The binder covers a patch of the target where an exposed β-strand runs beside loops rich in hydrophobic side chains, with a helical stretch at one end. The target is a nuclear transport factor 2 family protein from Lampropedia, or possibly one domain of it.

Target sequence: MKLFSTKHLTVATAIAAALLAGCTTQQTDDRPPEDIVKTRSTEHWQALMNLDFDKAYTYLAPSVKTVLSADGFKRRFSINPRQKGSPWKKTEVRSVTCADKETCQAKVFVEAQPYIPQFKGMSTTTVTDEQWVYQDGQWWLYMK

The starting design, a 75-residue minibinder: EDDEEEDFEVTVRNNNGPTLTLHFTIKDGKIRLDVKSPLSVSSEDIIALAKFFLKIPFGKDISSEFLKSILKKSE

Every structure here is predicted, and every verdict on binding is computed from those structures, never measured.

The binder's first strand pairs with target residues Ser123 to Thr126, while its first helix lies across the target's Ile116, Phe119 and Trp88. Mutations are always in the binder, and each mutant is made from and compared with the current lead, initially the starting design.

What do asparagine in place of Arg13, glutamine in place of Asp45 and isoleucine in place of Phe52 do to binding?

Result: They greatly weaken predicted binding, leaving no reliable pose. Strand residue Arg13 had paired with target Ser123. In the helix, Asp45 lay against the target's Ile116, Gln118 and Phe119, and Phe52 against its Pro87, Trp88, Ala112 and Pro114. Isoleucine may fill that hollow poorly, but no mutation is isolated.

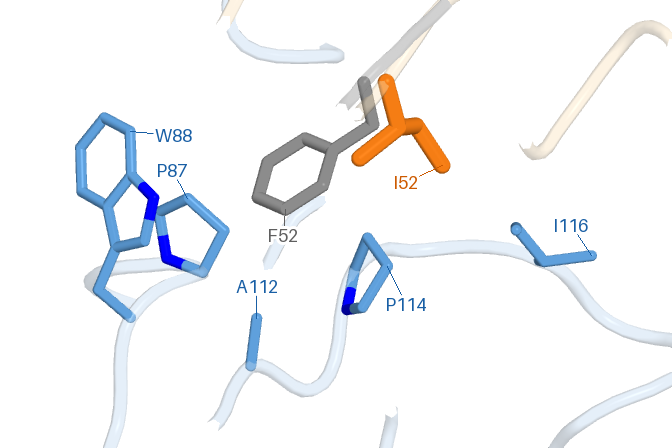
Isoleucine in place of Phe52 near target Pro87, Trp88 and Pro114, with the old side chain gray, the new one orange and target residues blue. Each close-up shows one of several predicted models, with close polar atoms joined by dashes; the text follows the consensus of the predictions, so the two can differ.

Is leucine in place of both Glu9 and Asp45, with phenylalanine in place of Leu49, likely to strengthen binding?

Result: No, it probably weakens it severely, and the model cannot place the binder with confidence. Glu9 had made a backbone hydrogen bond to target Thr126, and helix residue Leu49 nestled among target Ile116, Phe119 and Thr124. A larger ring beside a changed position 45 could crowd that site.

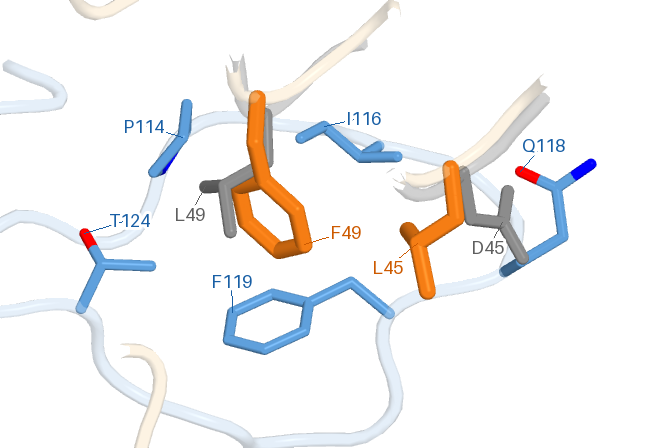
Phenylalanine in place of Leu49 and leucine in place of Asp45, near target Ile116, Gln118 and Phe119.

If the first strand and following loop had tyrosine in place of Glu6, isoleucine in place of Thr11 and histidine in place of Asn14, would binding suffer?

Result: Yes, it is expected to suffer. Tyr6 gains contact with target Asp129, His14 settles more fully against target Met122, and Ile11 keeps the backbone pairing with target Thr125. However, binder Lys55 loses its hydrogen bond to target Ser78, a distant loss that may offset the gains.

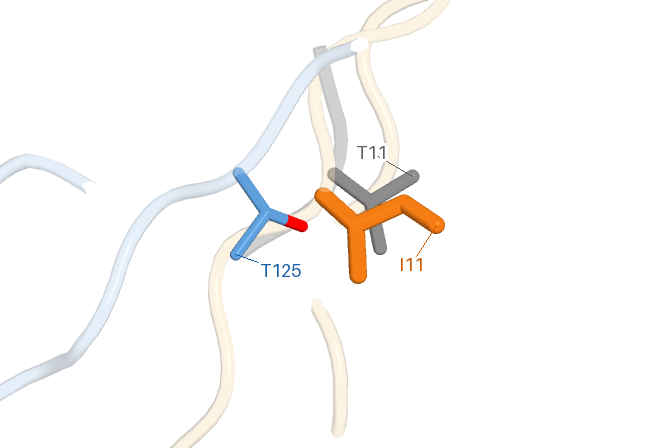
Isoleucine in place of Thr11 beside target Thr125.

Does binding rise with tyrosine in place of Val12, asparagine in place of Val41 and tyrosine in place of Lys60?

Result: No, it falls steeply in the prediction, and no dependable pose remains. Strand residue Val12 had touched target Met122, loop residue Val41 met target Gln118 and Phe119, and Lys60 only grazed the target. Added bulk at 12 or polarity at 41 might spoil these greasy contacts.

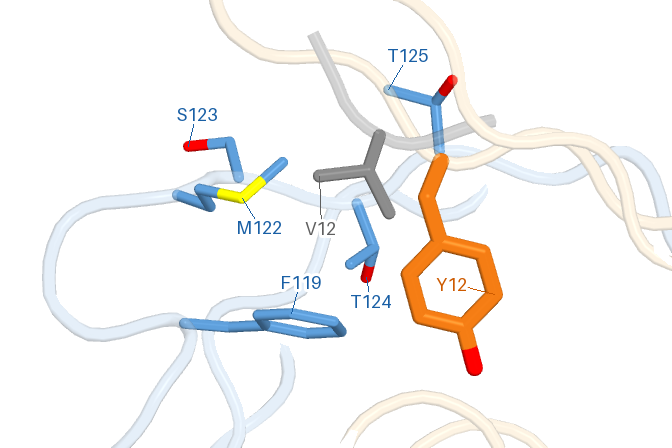
Tyrosine in place of Val12 near target Phe119, Met122 and Thr124.

Could glutamate in place of Asp45 weaken the interaction?

Result: Yes, it likely does. Glutamate keeps the charge and still meets target Ile116, Gln118 and Phe119, while farther along the helix binder Ile56 leaves target Thr128. The extra methylene may nudge the helix, though the local contacts show no clear cause.

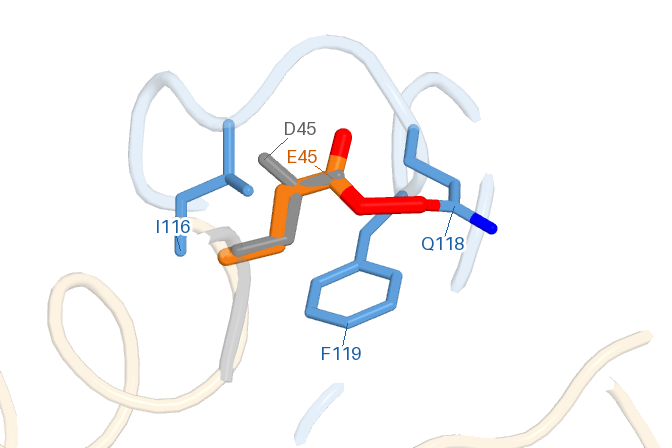
Glutamate in place of Asp45 beside target Ile116, Gln118 and Phe119.

What do serine in place of Val12, leucine in place of Phe52 and aspartate in place of Lys60 do to binding?

Result: Predicted binding drops sharply, and the pose becomes uncertain. Serine offers less nonpolar surface to target Met122, leucine offers less to target Pro87 and Trp88, and the peripheral loop reverses a charge. Any of these could contribute.

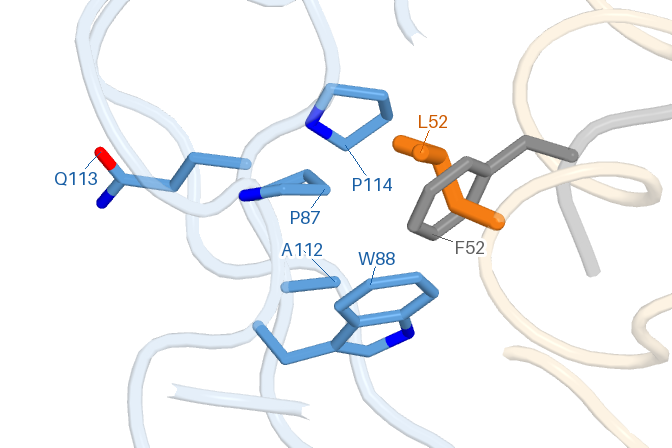
Leucine in place of Phe52, overlaid on the earlier pose, near target Pro87, Trp88 and Pro114.

Are tyrosine in place of Glu9, aspartate in place of Leu49 and leucine in place of Phe53 likely to strengthen binding?

Result: No, they probably weaken it greatly, and no trustworthy pose emerges. Helix residue Phe53 had covered target Ala112, Thr124 and Thr126. Aspartate at 49 is a natural suspect, since burying a charge beside target Ile116 and Phe119 would be costly, but it is not tested alone.

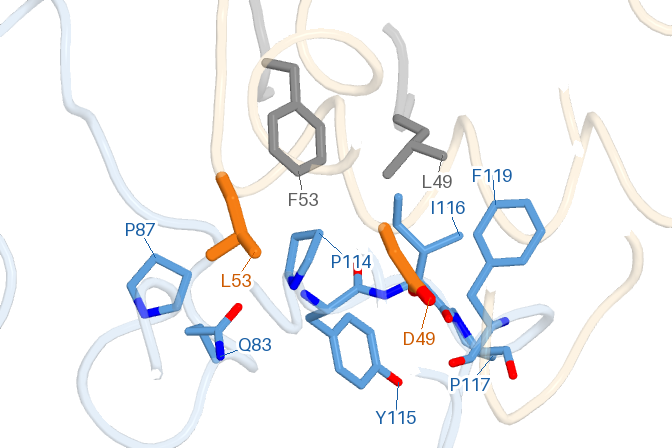
Aspartate in place of Leu49 and leucine in place of Phe53, overlaid on the earlier pose, near target Pro114, Ile116 and Phe119.

With histidine in place of Phe8, threonine in place of Asp45 and tyrosine in place of Phe58, would binding suffer?

Result: Yes, modelled binding suffers. His8 gives up a faint strand contact, although Thr45 and the backbones of binder Ser40 and Ser42 gain hydrogen bonds to target Gln118, and Tyr58, ending the helix, reaches target Met143. Meanwhile binder Phe53 leaves target Ala112, and binder Gly59 loses its hydrogen bond to target Arg76. The new bonds apparently cannot compensate.

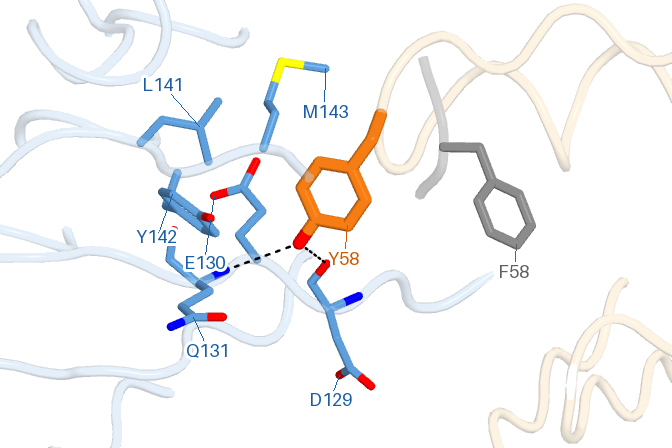
Tyrosine in place of Phe58 near target Asp129 and Met143.

Does binding rise with leucine in place of Glu9, serine in place of Thr11 and tyrosine in place of Lys60?

Result: No, it is predicted to fall. Both strand positions keep their backbone bonds, and Tyr60 finds no lasting partner. Binder Ile56 trades target Thr128 for Trp88, while binder Lys55 and Gly59 lose hydrogen bonds to target Ser78 and Arg76. This suggests a less secure helix end.

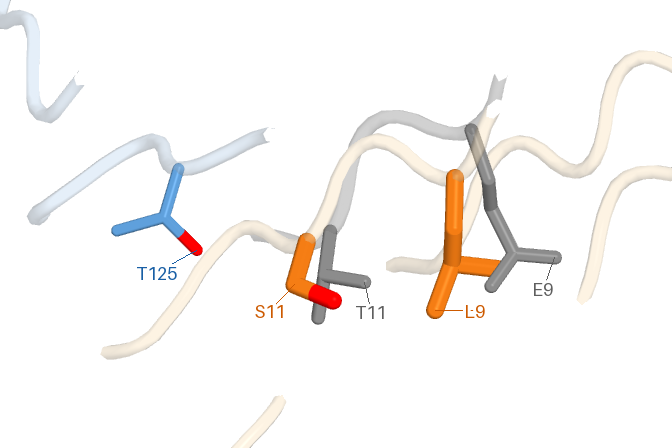
Serine in place of Thr11 and leucine in place of Glu9, with target Thr125.

Could asparagine in place of Asp34, glutamate in place of Asp45 and leucine in place of Phe53 weaken the interaction?

Result: Yes, they likely weaken it drastically, with no convincing pose. Asp34, on the third strand, had no regular target contact. Glu45 alone was less damaging, so the additions probably matter, perhaps because leucine covers target Thr124 and Thr126 poorly.

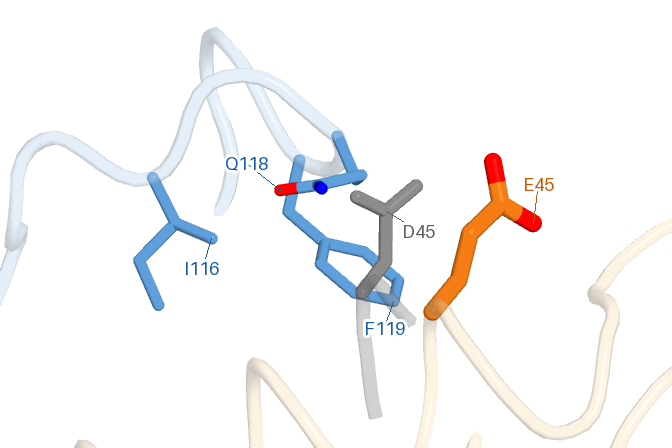
Glutamate in place of Asp45 near target Ile116, Gln118 and Phe119.

What does methionine in place of Phe53 do to binding?

Result: It strengthens predicted binding, and this mutant becomes the current lead. Met53 gives up target Ala112 but keeps Thr124 and Thr126, and binder Val12 now reaches target Thr124 too. A flexible, unbranched side chain plausibly fits against this strand better than a rigid ring or a branched leucine.

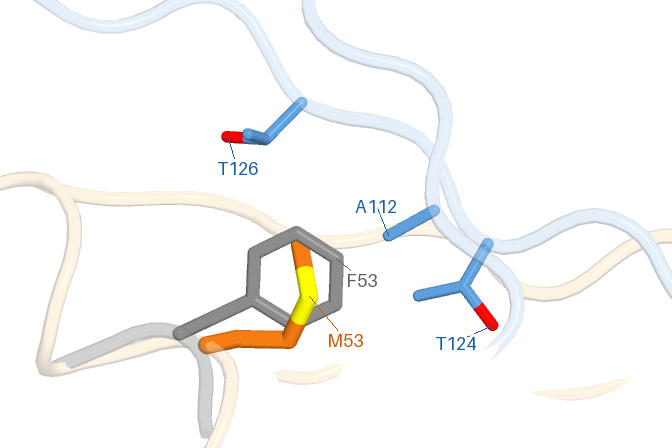
Methionine in place of Phe53 near target Ala112, Thr124 and Thr126.

Is proline in place of Gly59 likely to strengthen binding?

Result: No, it probably weakens it substantially. Just after the helix, glycine made a backbone hydrogen bond to target Arg76, whereas proline makes no persistent contact. Proline lacks an amide hydrogen and restricts backbone angles, so it may distort this loop.

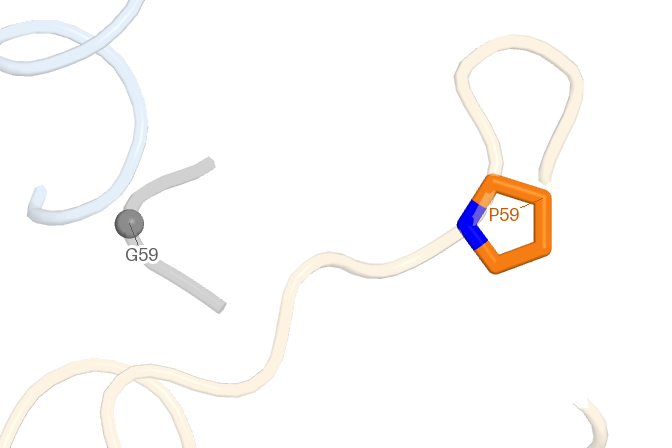
Proline in place of Gly59, with the old binder overlaid on the new pose and no target residue close enough to draw.

With alanine in place of Thr11, leucine in place of Arg13 and glutamine in place of Phe58, would binding suffer?

Result: Yes, computed binding suffers badly. The strand pairing survives, but Leu13 cannot make the hydrogen bond to target Thr125 that arginine makes in the current lead. Gln58 bonds to the backbone of target Asp129, while binder Lys55 and Gly59 lose their bonds to target Ser78 and Arg76. Binder Val12 trades target Thr124 for Phe119. These polar losses may outweigh the scattered gains.

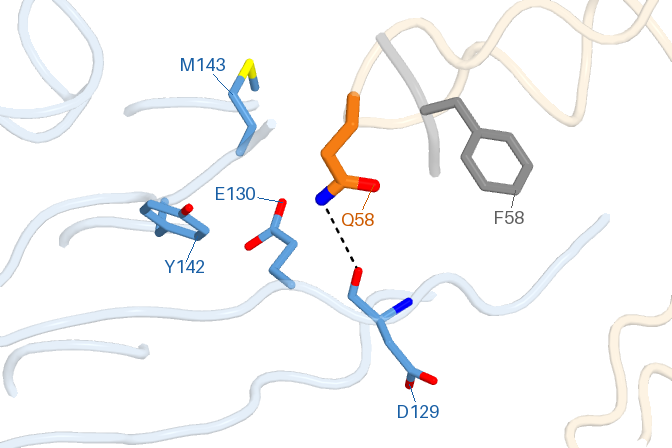
Glutamine in place of Phe58 near target Asp129 and Met143.

Does binding rise with glutamate in place of Arg13, phenylalanine in place of Leu20 and leucine in place of Lys55?

Result: No, predicted binding plunges and the pose is unresolved. Leu20, on the second strand, had touched target Phe119, and Lys55 had bonded to the backbone of target Arg76 and Ser78. Leucine's side chain cannot donate such bonds, and position 13 reverses charge, so several causes are possible.

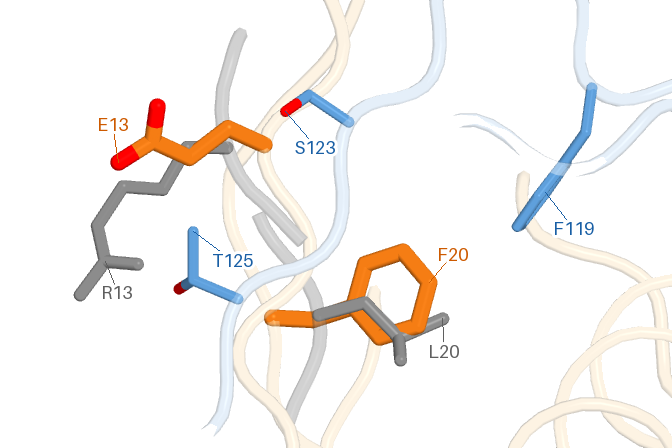
Glutamate in place of Arg13 and phenylalanine in place of Leu20, near target Phe119, Ser123 and Thr125.

Could lysine in place of Glu9, isoleucine in place of Val41 and proline in place of Phe52 weaken the interaction?

Result: Yes, a large loss is likely, and the binder finds no credible position. Lysine flips a charge on the pairing strand and isoleucine enlarges a loop contact. Proline seems the harshest change, removing the ring from beside target Pro87 and Pro114 and possibly breaking the helix.

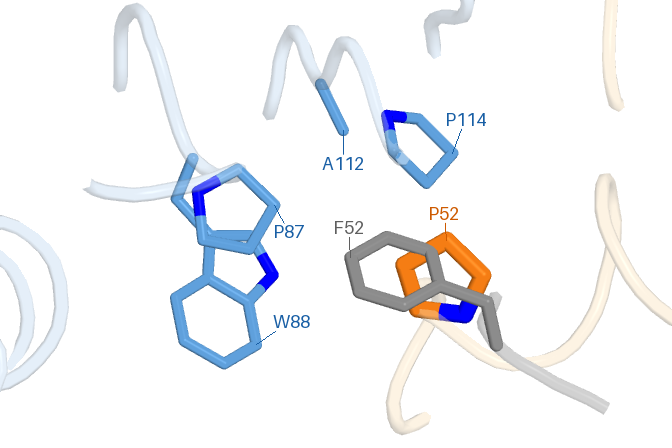
Proline in place of Phe52, overlaid on the earlier pose, near target Pro87, Trp88 and Pro114.

What do leucine in place of Phe8, phenylalanine in place of Leu20 and glutamate in place of Asp61 do to binding?

Result: They weaken it markedly in the model. Leu8 keeps target Thr126 and adds Thr128, Phe20 still meets target Phe119, and loop residue Glu61 brushes target Arg75 and Arg76. Binder Ile56 moves from target Thr128 to Trp88. These modest shifts do not explain so large a drop.

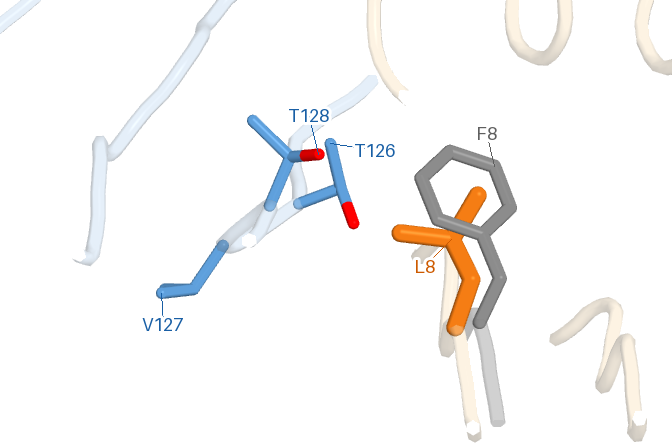
Leucine in place of Phe8 near target Thr126, Val127 and Thr128.

Are aspartate in place of Glu6, tyrosine in place of Arg13 and isoleucine in place of Ala48 likely to strengthen binding?

Result: No, they probably weaken it heavily. Asp6 preserves the current lead's salt bridge to target Lys144, but Tyr13 rests against target Thr125 without arginine's hydrogen bond. In the helix, Ile48 adds target Pro114 to its Ile116 contact, while binder Val41 leaves target Phe119 and binder Asp45 leaves target Gln118. Despite gains elsewhere, the extra bulk may displace the helix.

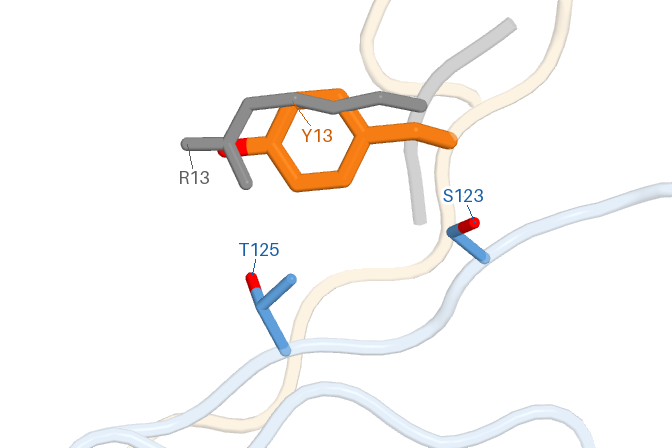
Tyrosine in place of Arg13 near target Ser123 and Thr125.

With isoleucine in place of Thr11, valine in place of Ile56 and alanine in place of Pro57, would binding suffer?

Result: No, predicted binding actually improves, and this mutant becomes the current lead. Ile11 keeps the strand pairing. Where Ile56 met target Trp45, Val110 and Thr128, Val56 meets Pro87 and Trp88, making a backbone hydrogen bond to the latter. Pro57 only skimmed target Thr128, but Ala57 bonds to it through the backbone and touches target Val110. Binder Phe52 exchanges target Trp88 for Ile79 and Gln113. Removing proline frees an amide and may let the helix end reseat, though no mutation earns separate credit.

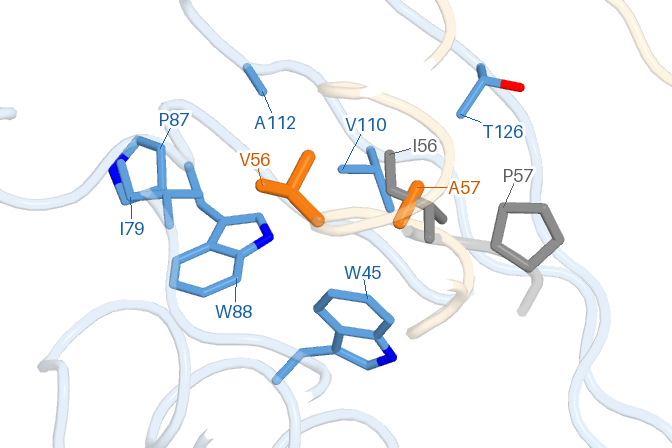
Valine in place of Ile56 and alanine in place of Pro57, with the old binder overlaid on the new pose, near target Pro87, Trp88 and Val110.

This last mutant is the best overall, carrying Ile11, Met53, Val56 and Ala57. Its modelled interface is confident, and it is predicted to bind far better than the starting design.

Final sequence: EDDEEEDFEVIVRNNNGPTLTLHFTIKDGKIRLDVKSPLSVSSEDIIALAKFMLKVAFGKDISSEFLKSILKKSE

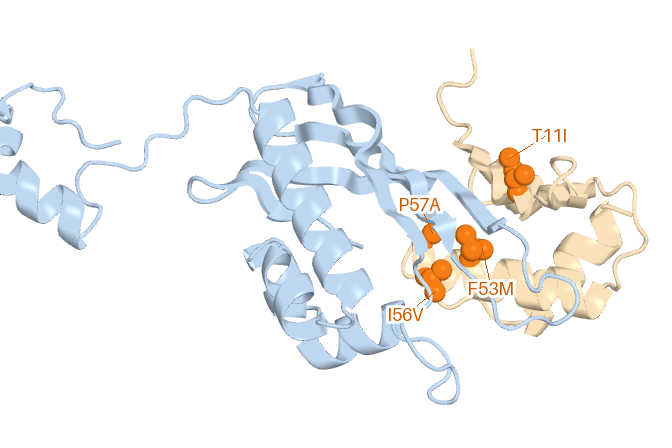
The final complex, with the target pale blue, the binder pale orange and side chains that differ from the start as orange spheres.

The predictions favor a binder whose strand pairs with target Ser123 to Thr126 through positions 9, 11 and 13. Arginine at 13 adds a hydrogen bond to target Thr125, and every mutant replacing it fares much worse, though always alongside other mutations. Around target Ile116, Phe119 and Met122, they favor compact nonpolar side chains at binder positions 12, 20, 41, 48 and 49, with aspartate preferred to glutamate at 45.

Along the helix, the favored set is an aromatic ring at 52 against target Pro87 and Pro114, flexible methionine at 53 over target Thr124 and Thr126, and lysine at 55 bonding to the target backbone around Ser78. Small residues at 56 and 57 accompany backbone bonds to target Trp88 and Thr128.

The predictions argue most directly against proline at 59 and a longer acid at 45. Less certainly, since these changes come in groups, they disfavor losing the ring at 52, leucine at 53, and added bulk or buried charge near target Phe119. New contacts at the rim are no guarantee of better predicted binding when existing ones slip.